Designing a nanobody against a HicB-like antitoxin

The target was a HicB-like antitoxin, or possibly one domain of it, from a Paracoccaceae toxin-antitoxin system. Its site was a mostly helical surface, with a hydrophobic center bordered by acidic residues.

Target sequence: MEYIYSVLIDKNSGSWTARCPAMEEFGARTGGETKEEALTHLHGILLMILLDLEEKELAIPTDKMVLNGAKITINTGTE

Starting nanobody: QVQLQESGGGLVQAGGSLTLSCAVSGLTSRLRVLGWFRQAPGKEREFVAAITRRSGSTYYTDSVKGRFTISRDNAKNTVFLQMNSLKPEDTAVYYCAAYSNGRYDFGEPSPSKMYWGQGTQVTVSS

The two are predicted to dock like this:
Amino acid sequence: MEYIYSVLIDKNSGSWTARCPAMEEFGARTGGETKEEALTHLHGILLMILLDLEEKELAIPTDKMVLNGAKITINTGTE
Amino acid sequence: QVQLQESGGGLVQAGGSLTLSCAVSGLTSRLRVLGWFRQAPGKEREFVAAITRRSGSTYYTDSVKGRFTISRDNAKNTVFLQMNSLKPEDTAVYYCAAYSNGRYDFGEPSPSKMYWGQGTQVTVSS
Repeated sequence: MEYIYSVLIDKNSGSWTARCPAMEEFGARTGGETKEEALTHLHGILLMILLDLEEKELAIPTDKMVLNGAKITINTGTE
Repeated sequence: QVQLQESGGGLVQAGGSLTLSCAVSGLTSRLRVLGWFRQAPGKEREFVAAITRRSGSTYYTDSVKGRFTISRDNAKNTVFLQMNSLKPEDTAVYYCAAYSNGRYDFGEPSPSKMYWGQGTQVTVSS
């Protein structure tokens, strides 16, 4: 199953924070020393969240579109 | 508190095999998905494989499909990664990872959480 979410990336005090507003209640927030590291970590976290939601057959949140955000694509490999 | 301890890393020739183990301890009833990530020198940490708690469904990144197998032993709270047909590009630090749903945290308002092990080095020589 392929999912596309908006993400926000911010630099605060020399470190980078990446978060996915649609999935923040499930822990879709992480950091890194670089923008790329934070995004890579967030991709992994989103994948783990989506695998859990798919297994439980829970409603999967739709994207919360944001200004100045990037898009991230997650493929769970289902269907 | 959840603790993850990897073992089984080492030096192996290309084409060889290794089995990584991850011992999982602490409040393990909250863990929903267990998996492995890896980080090669100079690269970002990437997803390798995952196994879900309820159904035991498995998921793999494309570059390891057919070569790696993730499994778990519920009696021992242990997750394994069987790595066959190893290539030099598999050289990395391998991290055990776990995802929990924070809604089961007693007495603490906490978000859902990722837990990481300390990592174990795998080196594949040509």

Numbering runs sequentially along each chain, without an antibody scheme. All structures and outcomes were computed, with each mutation's effect inferred from the predicted interface rather than measured.

At the start, the binder's V33, F37 and M114 surrounded target M48, while CDR2 hydrogen-bonded to target E55. Each round modified the baseline, the best design so far.

Round 1. With G35L/A97M/A98F in the sequence, predicted affinity was far lower. Binder G35 in CDR1 and A97 and A98 in CDR3 had only grazed target M48. The variant could not be placed reliably, perhaps because these tight positions lacked room for so much bulk.

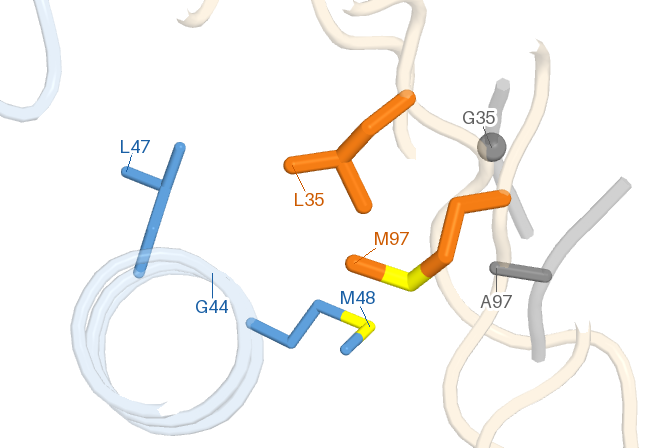
G35L and A97M near target G44, L47 and M48, with old side chains gray, new ones orange and target residues blue. Here and below, any dashes link polar atoms that lie close in one sampled model; the text goes by what most predictions agree on, which may be fewer bonds.

Round 2. For R54Y/A97Y/M114Y, the computed result was weaker binding. Binder R54 had held target E55, and A97 and M114 had faced M48. No dependable pose emerged, so crowding by the tyrosines or loss of the arginine's positive charge remained guesses.

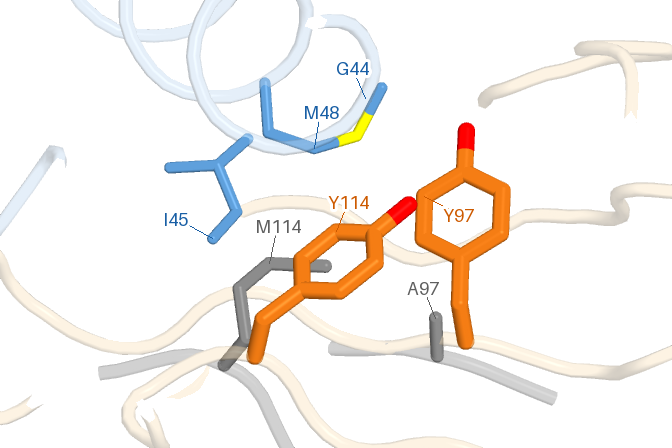
M114Y and A97Y beside target G44, I45 and M48.

Round 3. The predicted outcome of G35A/T52V/M114W was a large loss of binding. Valine lacks the hydroxyl that let CDR2's T52 hydrogen-bond to target E55, while the other mutations added bulk near M48. With the pose uncertain, none could be singled out.

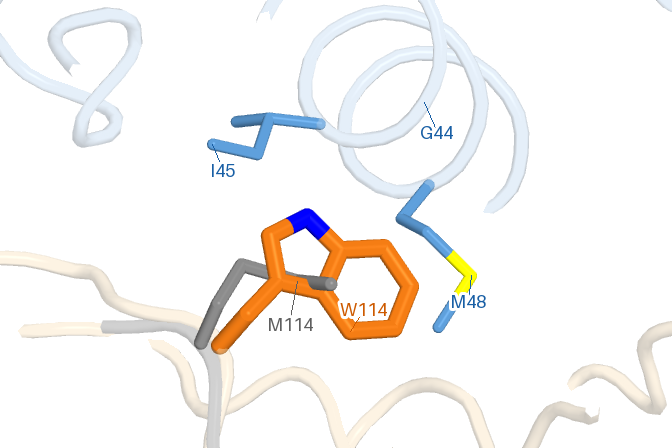
M114W laid onto the earlier design's pose, with target G44, I45 and M48.

Round 4. M114F was predicted to enhance affinity, and it became the baseline. The CDR3 methionine had rested against target I45 and M48; phenylalanine kept both and reached I49. Binder A97 also settled against M48 as Y99 left it. A rigid, nonpolar ring probably covered this greasy helix face better than a flexible chain.

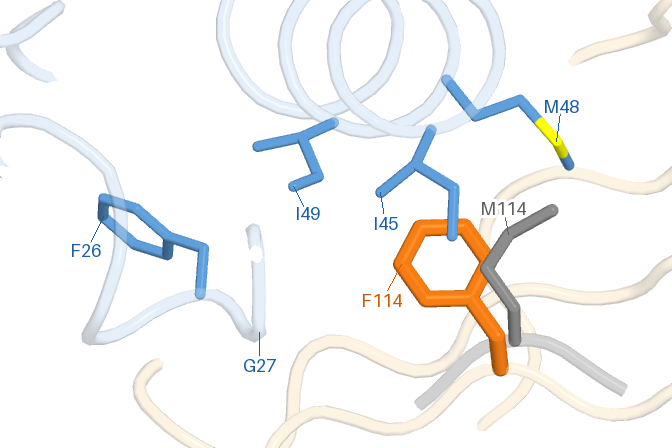
M114F among target F26, G27, I45, M48 and I49.

Round 5. Once R103Y was introduced, expected affinity fell. The CDR3 arginine had touched target E25 and F26 and formed a salt bridge with E25. Tyrosine made no lasting contact, suggesting that a useful charge pair had gone with nothing to replace it.

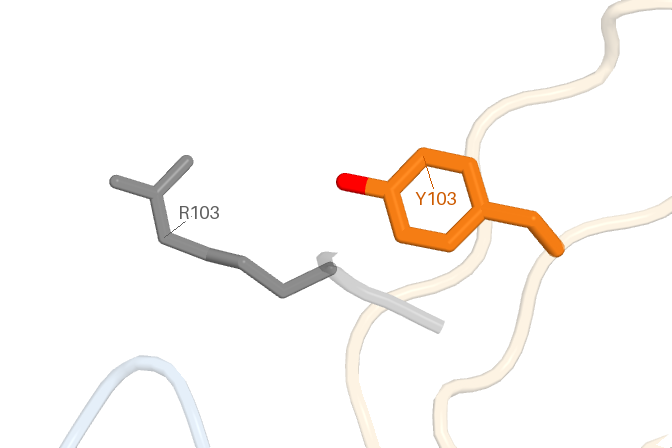
R103Y with the old binder laid onto the new pose, and no target residue near enough to draw.

Round 6. T52N/R54H/G56K, all in CDR2, gave much weaker computed binding. Binder N52 still touched target E55 but lost threonine's hydrogen bond, H54 gave up arginine's backbone-mediated bonds to that residue, and K56 found no steady partner. Loosening the hold on E55 was a plausible cause.

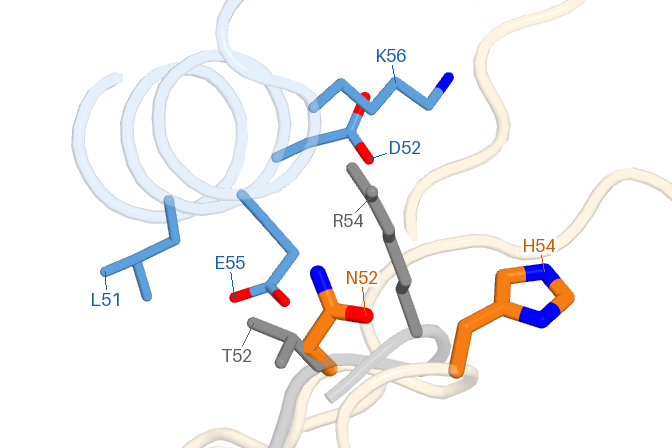
T52N and R54H near target L51, D52, E55 and K56.

Round 7. R32W brought no real change in predicted binding, and the baseline stood. The CDR1 arginine had leaned on target D52 and K56, placing its positive charge near the lysine's. Tryptophan removed that repulsion but only brushed D52, while binder Y99 and Y104 gained contacts with target F26 and K56, respectively. These effects may have canceled.

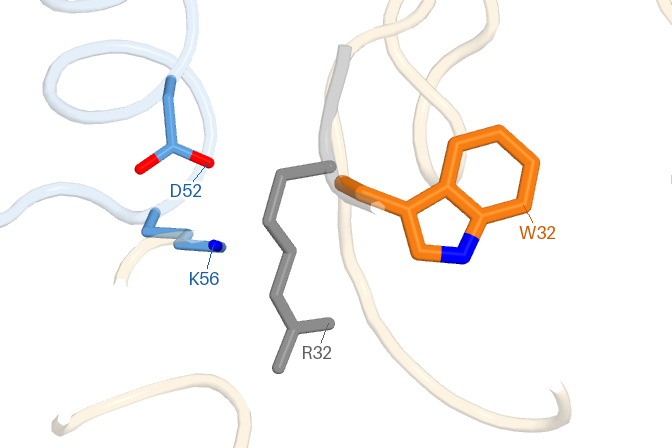
R32W beside target D52 and K56.

Round 8. Y99L/Y104L/S112G was predicted to lower affinity sharply. In CDR3, L99 kept target I49 but traded D52 for M48, L104 lost tyrosine's contacts with F26 and L58, and G112 only skimmed E25 through G27. Binder N101 also lost its hydrogen bond to D52. The smaller side chains together seemed to leave the loop poorly supported.

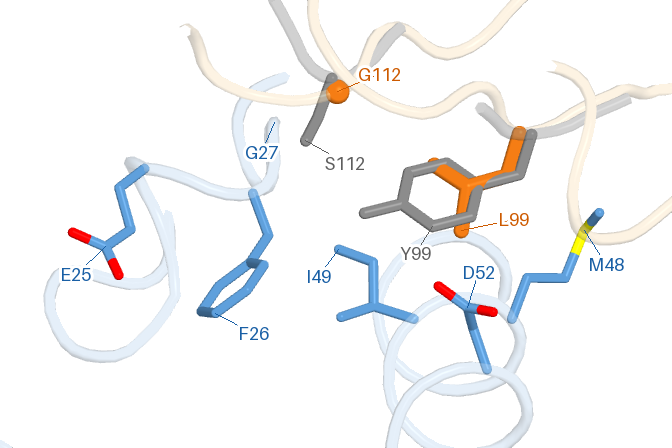
Y99L and S112G with target E25, F26, G27, M48, I49 and D52.

Round 9. With S57T/Y99D/R103V in place, modelled affinity dropped steeply, and no trustworthy pose remained. Binder S57 had been marginal, but Y99 had lain against target I49 and D52, and R103 had paired with E25. Adding a negative charge near D52 while removing that salt bridge probably suited this acidic surface badly.

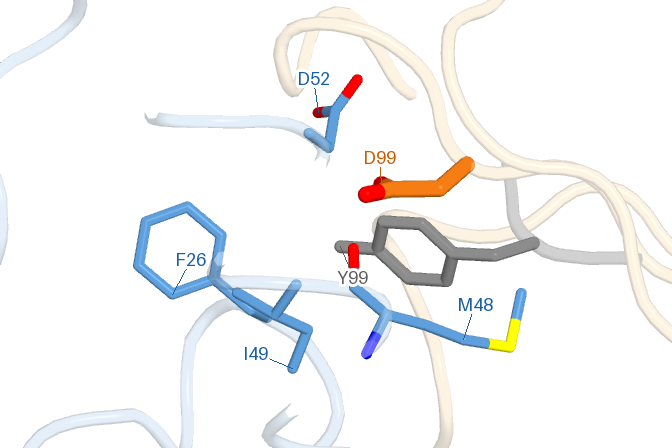
Y99D near target F26, M48, I49 and D52.

Round 10. Computed binding was weaker for R32I/Y59F/D105E. Binder I32 exchanged target D52 for E55, CDR2's F59 added L51 and T78 to its contact with T76, and position 105 still had no steady partner. Elsewhere, binder A97 lost target M48 and W116 lost H41, so local gains may have cost packing in the center.

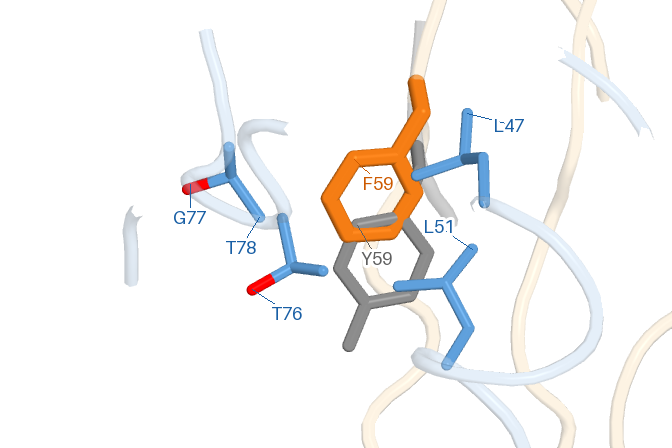
Y59F with target L47, L51, T76, G77 and T78.

Round 11. The predicted outcome of L34N/R103Y/S112G was a gain in binding, and all three were carried forward. CDR1's N34, like the leucine, hardly reached target M48. Binder Y103 lay against E25 without a salt bridge, and G112 swapped serine's F26 contact for a backbone-to-backbone hydrogen bond with E25. Glycine's flexibility may have allowed that approach. However, R103Y had fared poorly alone and S112G had appeared in round 8, so the credit belonged to the combination.

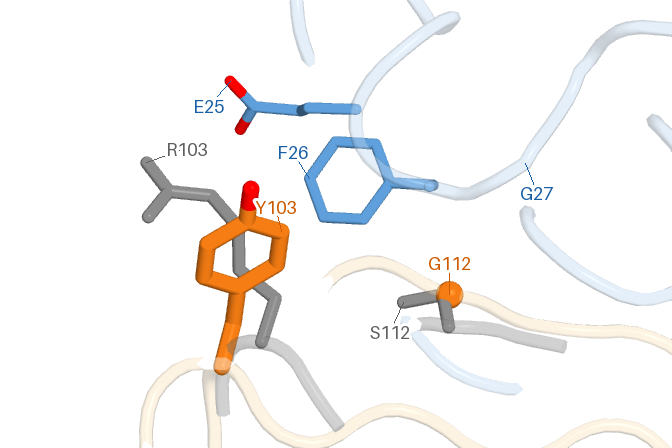
S112G and R103Y beside target E25, F26 and G27.

Round 12. R32E/V33I/G35S, all in CDR1, was predicted to be strongly affinity-lowering. In the new baseline, binder R32 formed a salt bridge with target D52. Glutamate paired with K56 instead, but sat near the equally negative D52. Binder I33 shifted from target M48 to L51, S35 stayed marginal, and Y99 lost its hydrogen bond to F26's backbone. New bonds elsewhere apparently did not compensate.

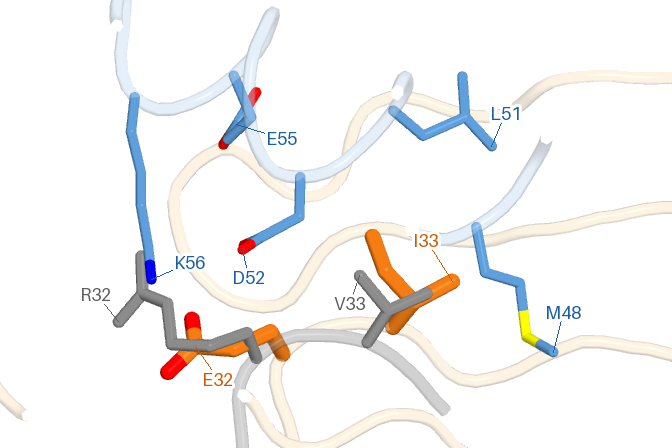
R32E and V33I with target M48, L51, D52, E55 and K56.

Round 13. Once V33I/Y59E/Y104D was in the sequence, predicted affinity was lower. Binder I33 added target L51, and E59 added L47 and a hydrogen bond to G77's backbone. D104 lost tyrosine's contacts with target F26, K56 and L58, while binder A97 left M48. Placing acids beside hydrophobic patches on an already acidic target may have outweighed the gains.

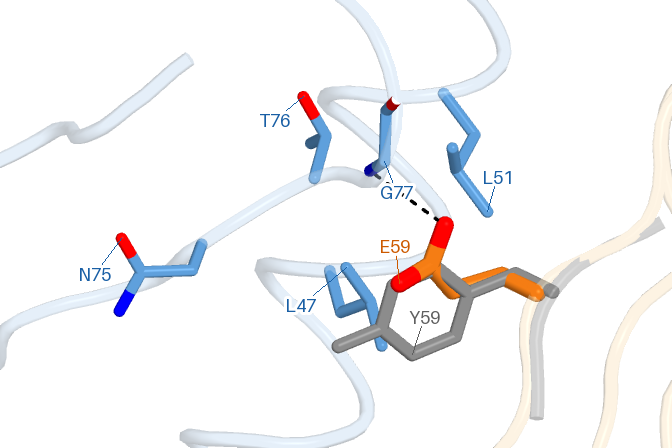
Y59E near target L47, L51, N75, T76 and G77.

Round 14. R32K/Y103R/Y104G gave weaker computed binding. Binder K32 stayed close to the positive target K56 but lost the salt bridge to D52. The restored R103 did not recover its pairing with E25, and G104 made no steady contact. Both charge pairs evidently needed suitable geometry as well as a positive residue.

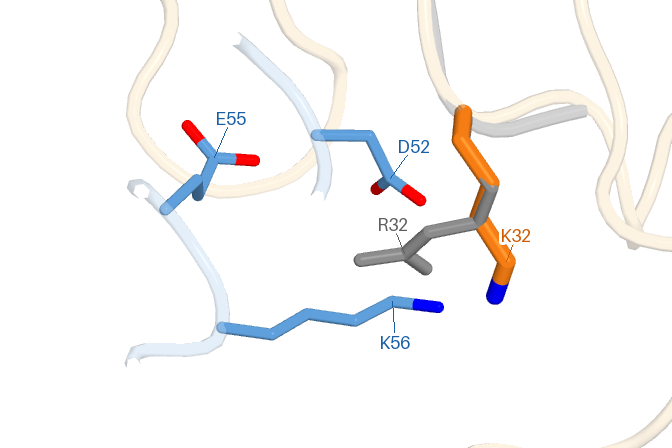
R32K beside target D52, E55 and K56.

Round 15. S55K led to a predicted loss of binding. The CDR2 serine had hydrogen-bonded to target E55 through both backbone and side chain. Lysine kept the backbone bond and lay against the glutamate without forming a salt bridge. Farther away, binder R45 lost target H41 and Y104 lost L58, hinting at a shifted fit.

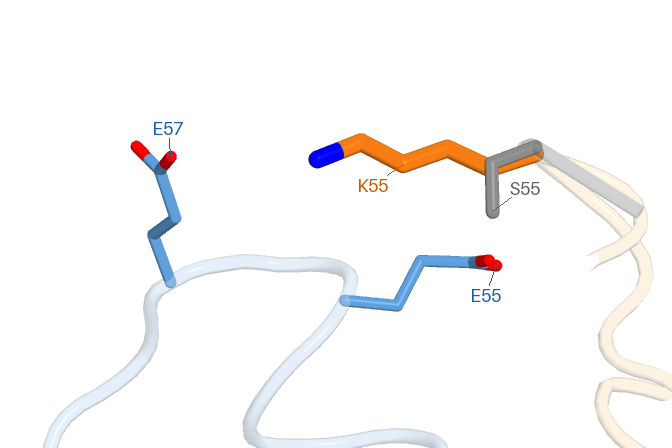
S55K with target E55 and E57.

Round 16. S55Y was predicted to preserve affinity, and the baseline stayed. Like lysine, tyrosine kept the backbone bond to target E55 and replaced serine's side-chain bond with packing, but it caused no changes elsewhere. Losing the serine hydroxyl therefore could not by itself explain the previous round.

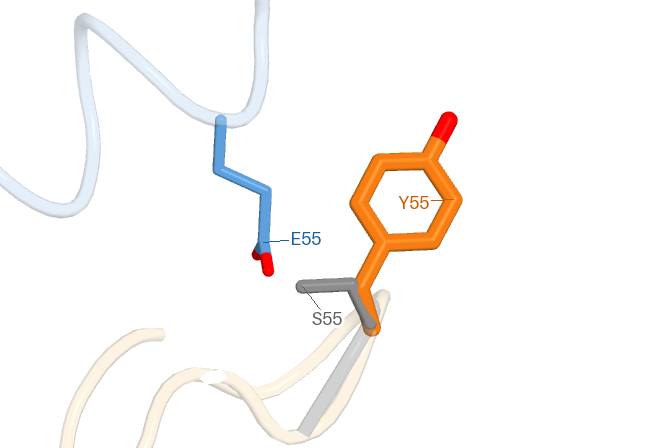
S55Y beside target E55.

Round 17. With N101L, expected affinity was far lower. The CDR3 asparagine had only lightly touched target F26 and D52, whereas leucine pressed against F26 and L53. Binder R32 moved from D52 toward E55, and even framework E44 changed partners. The hydrophobic contact may have come at the price of repositioning the nanobody.

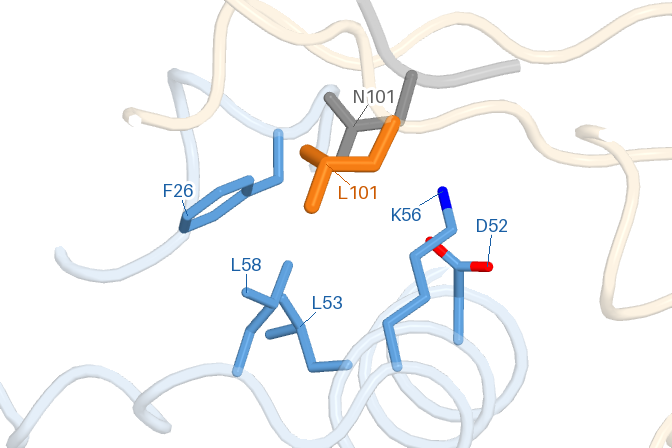
N101L among target F26, D52, L53, K56 and L58.

Round 18. Computed binding was essentially unaltered by Y104I, which was not kept. Isoleucine lost the CDR3 tyrosine's steady contacts with target F26, K56 and L58, so the contacts did not explain the result. It cautioned against blaming rounds 8, 13 and 14 on those lost contacts alone.

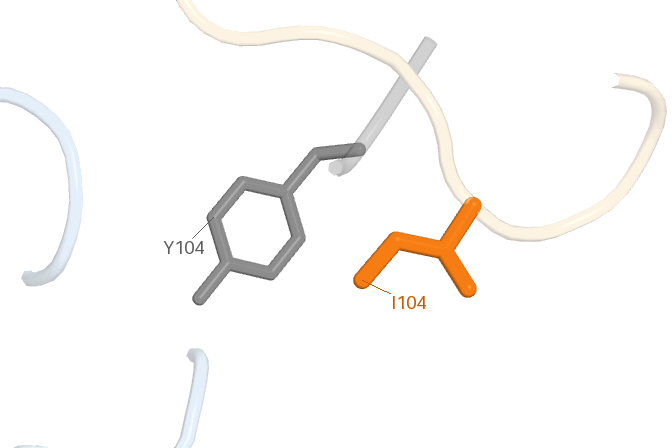
Y104I with the old binder laid onto the new pose, and no target residue within drawing range.

The best design overall came from round 11 and carried L34N/R103Y/S112G/M114F. It was predicted to bind far better than the starting nanobody, with moderate confidence in the modelled interface.

Final nanobody: QVQLQESGGGLVQAGGSLTLSCAVSGLTSRLRVNGWFRQAPGKEREFVAAITRRSGSTYYTDSVKGRFTISRDNAKNTVFLQMNSLKPEDTAVYYCAAYSNGYYDFGEPSPGKFYWGQGTQVTVSS

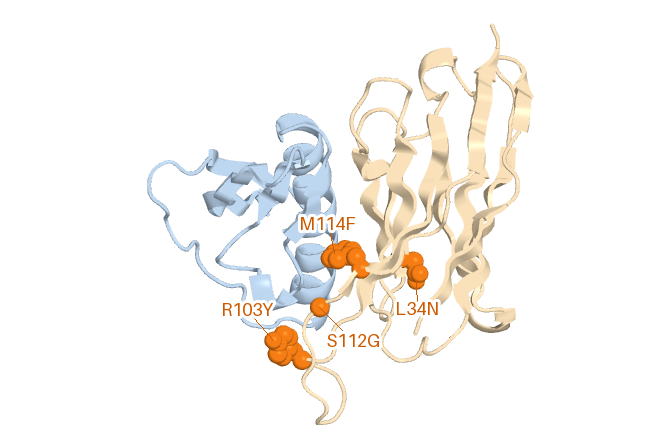
The final complex, with the target pale blue, the binder pale orange and side chains that differ from the start as orange spheres.

For this target, the predictions favored close hydrophobic packing around I45, M48 and I49. Phenylalanine at binder position 114 was the only mutation to help on its own, and it worked alongside V33, F37, A97 and Y99. Enlarging G35, A97 or A98 fared poorly, though these were tested only in combinations.

Around the edges, the predictions favored polar partners: binder T52 and the backbone at 54 and 55 for target E55, R32 for D52, and Y99 for the backbone of F26. At target E25, they favored a backbone bond from binder G112 with Y103 alongside, in the company of N34. Without those companions, arginine was preferred at 103.

The binder tolerated tryptophan at 32, tyrosine at 55 and isoleucine at 104 in the backgrounds tested. The predictions argued against leucine at 101, lysine at 55 and, less directly, new acidic side chains facing the site. Extra contacts were a poor guide when the rest of the interface shifted to make them.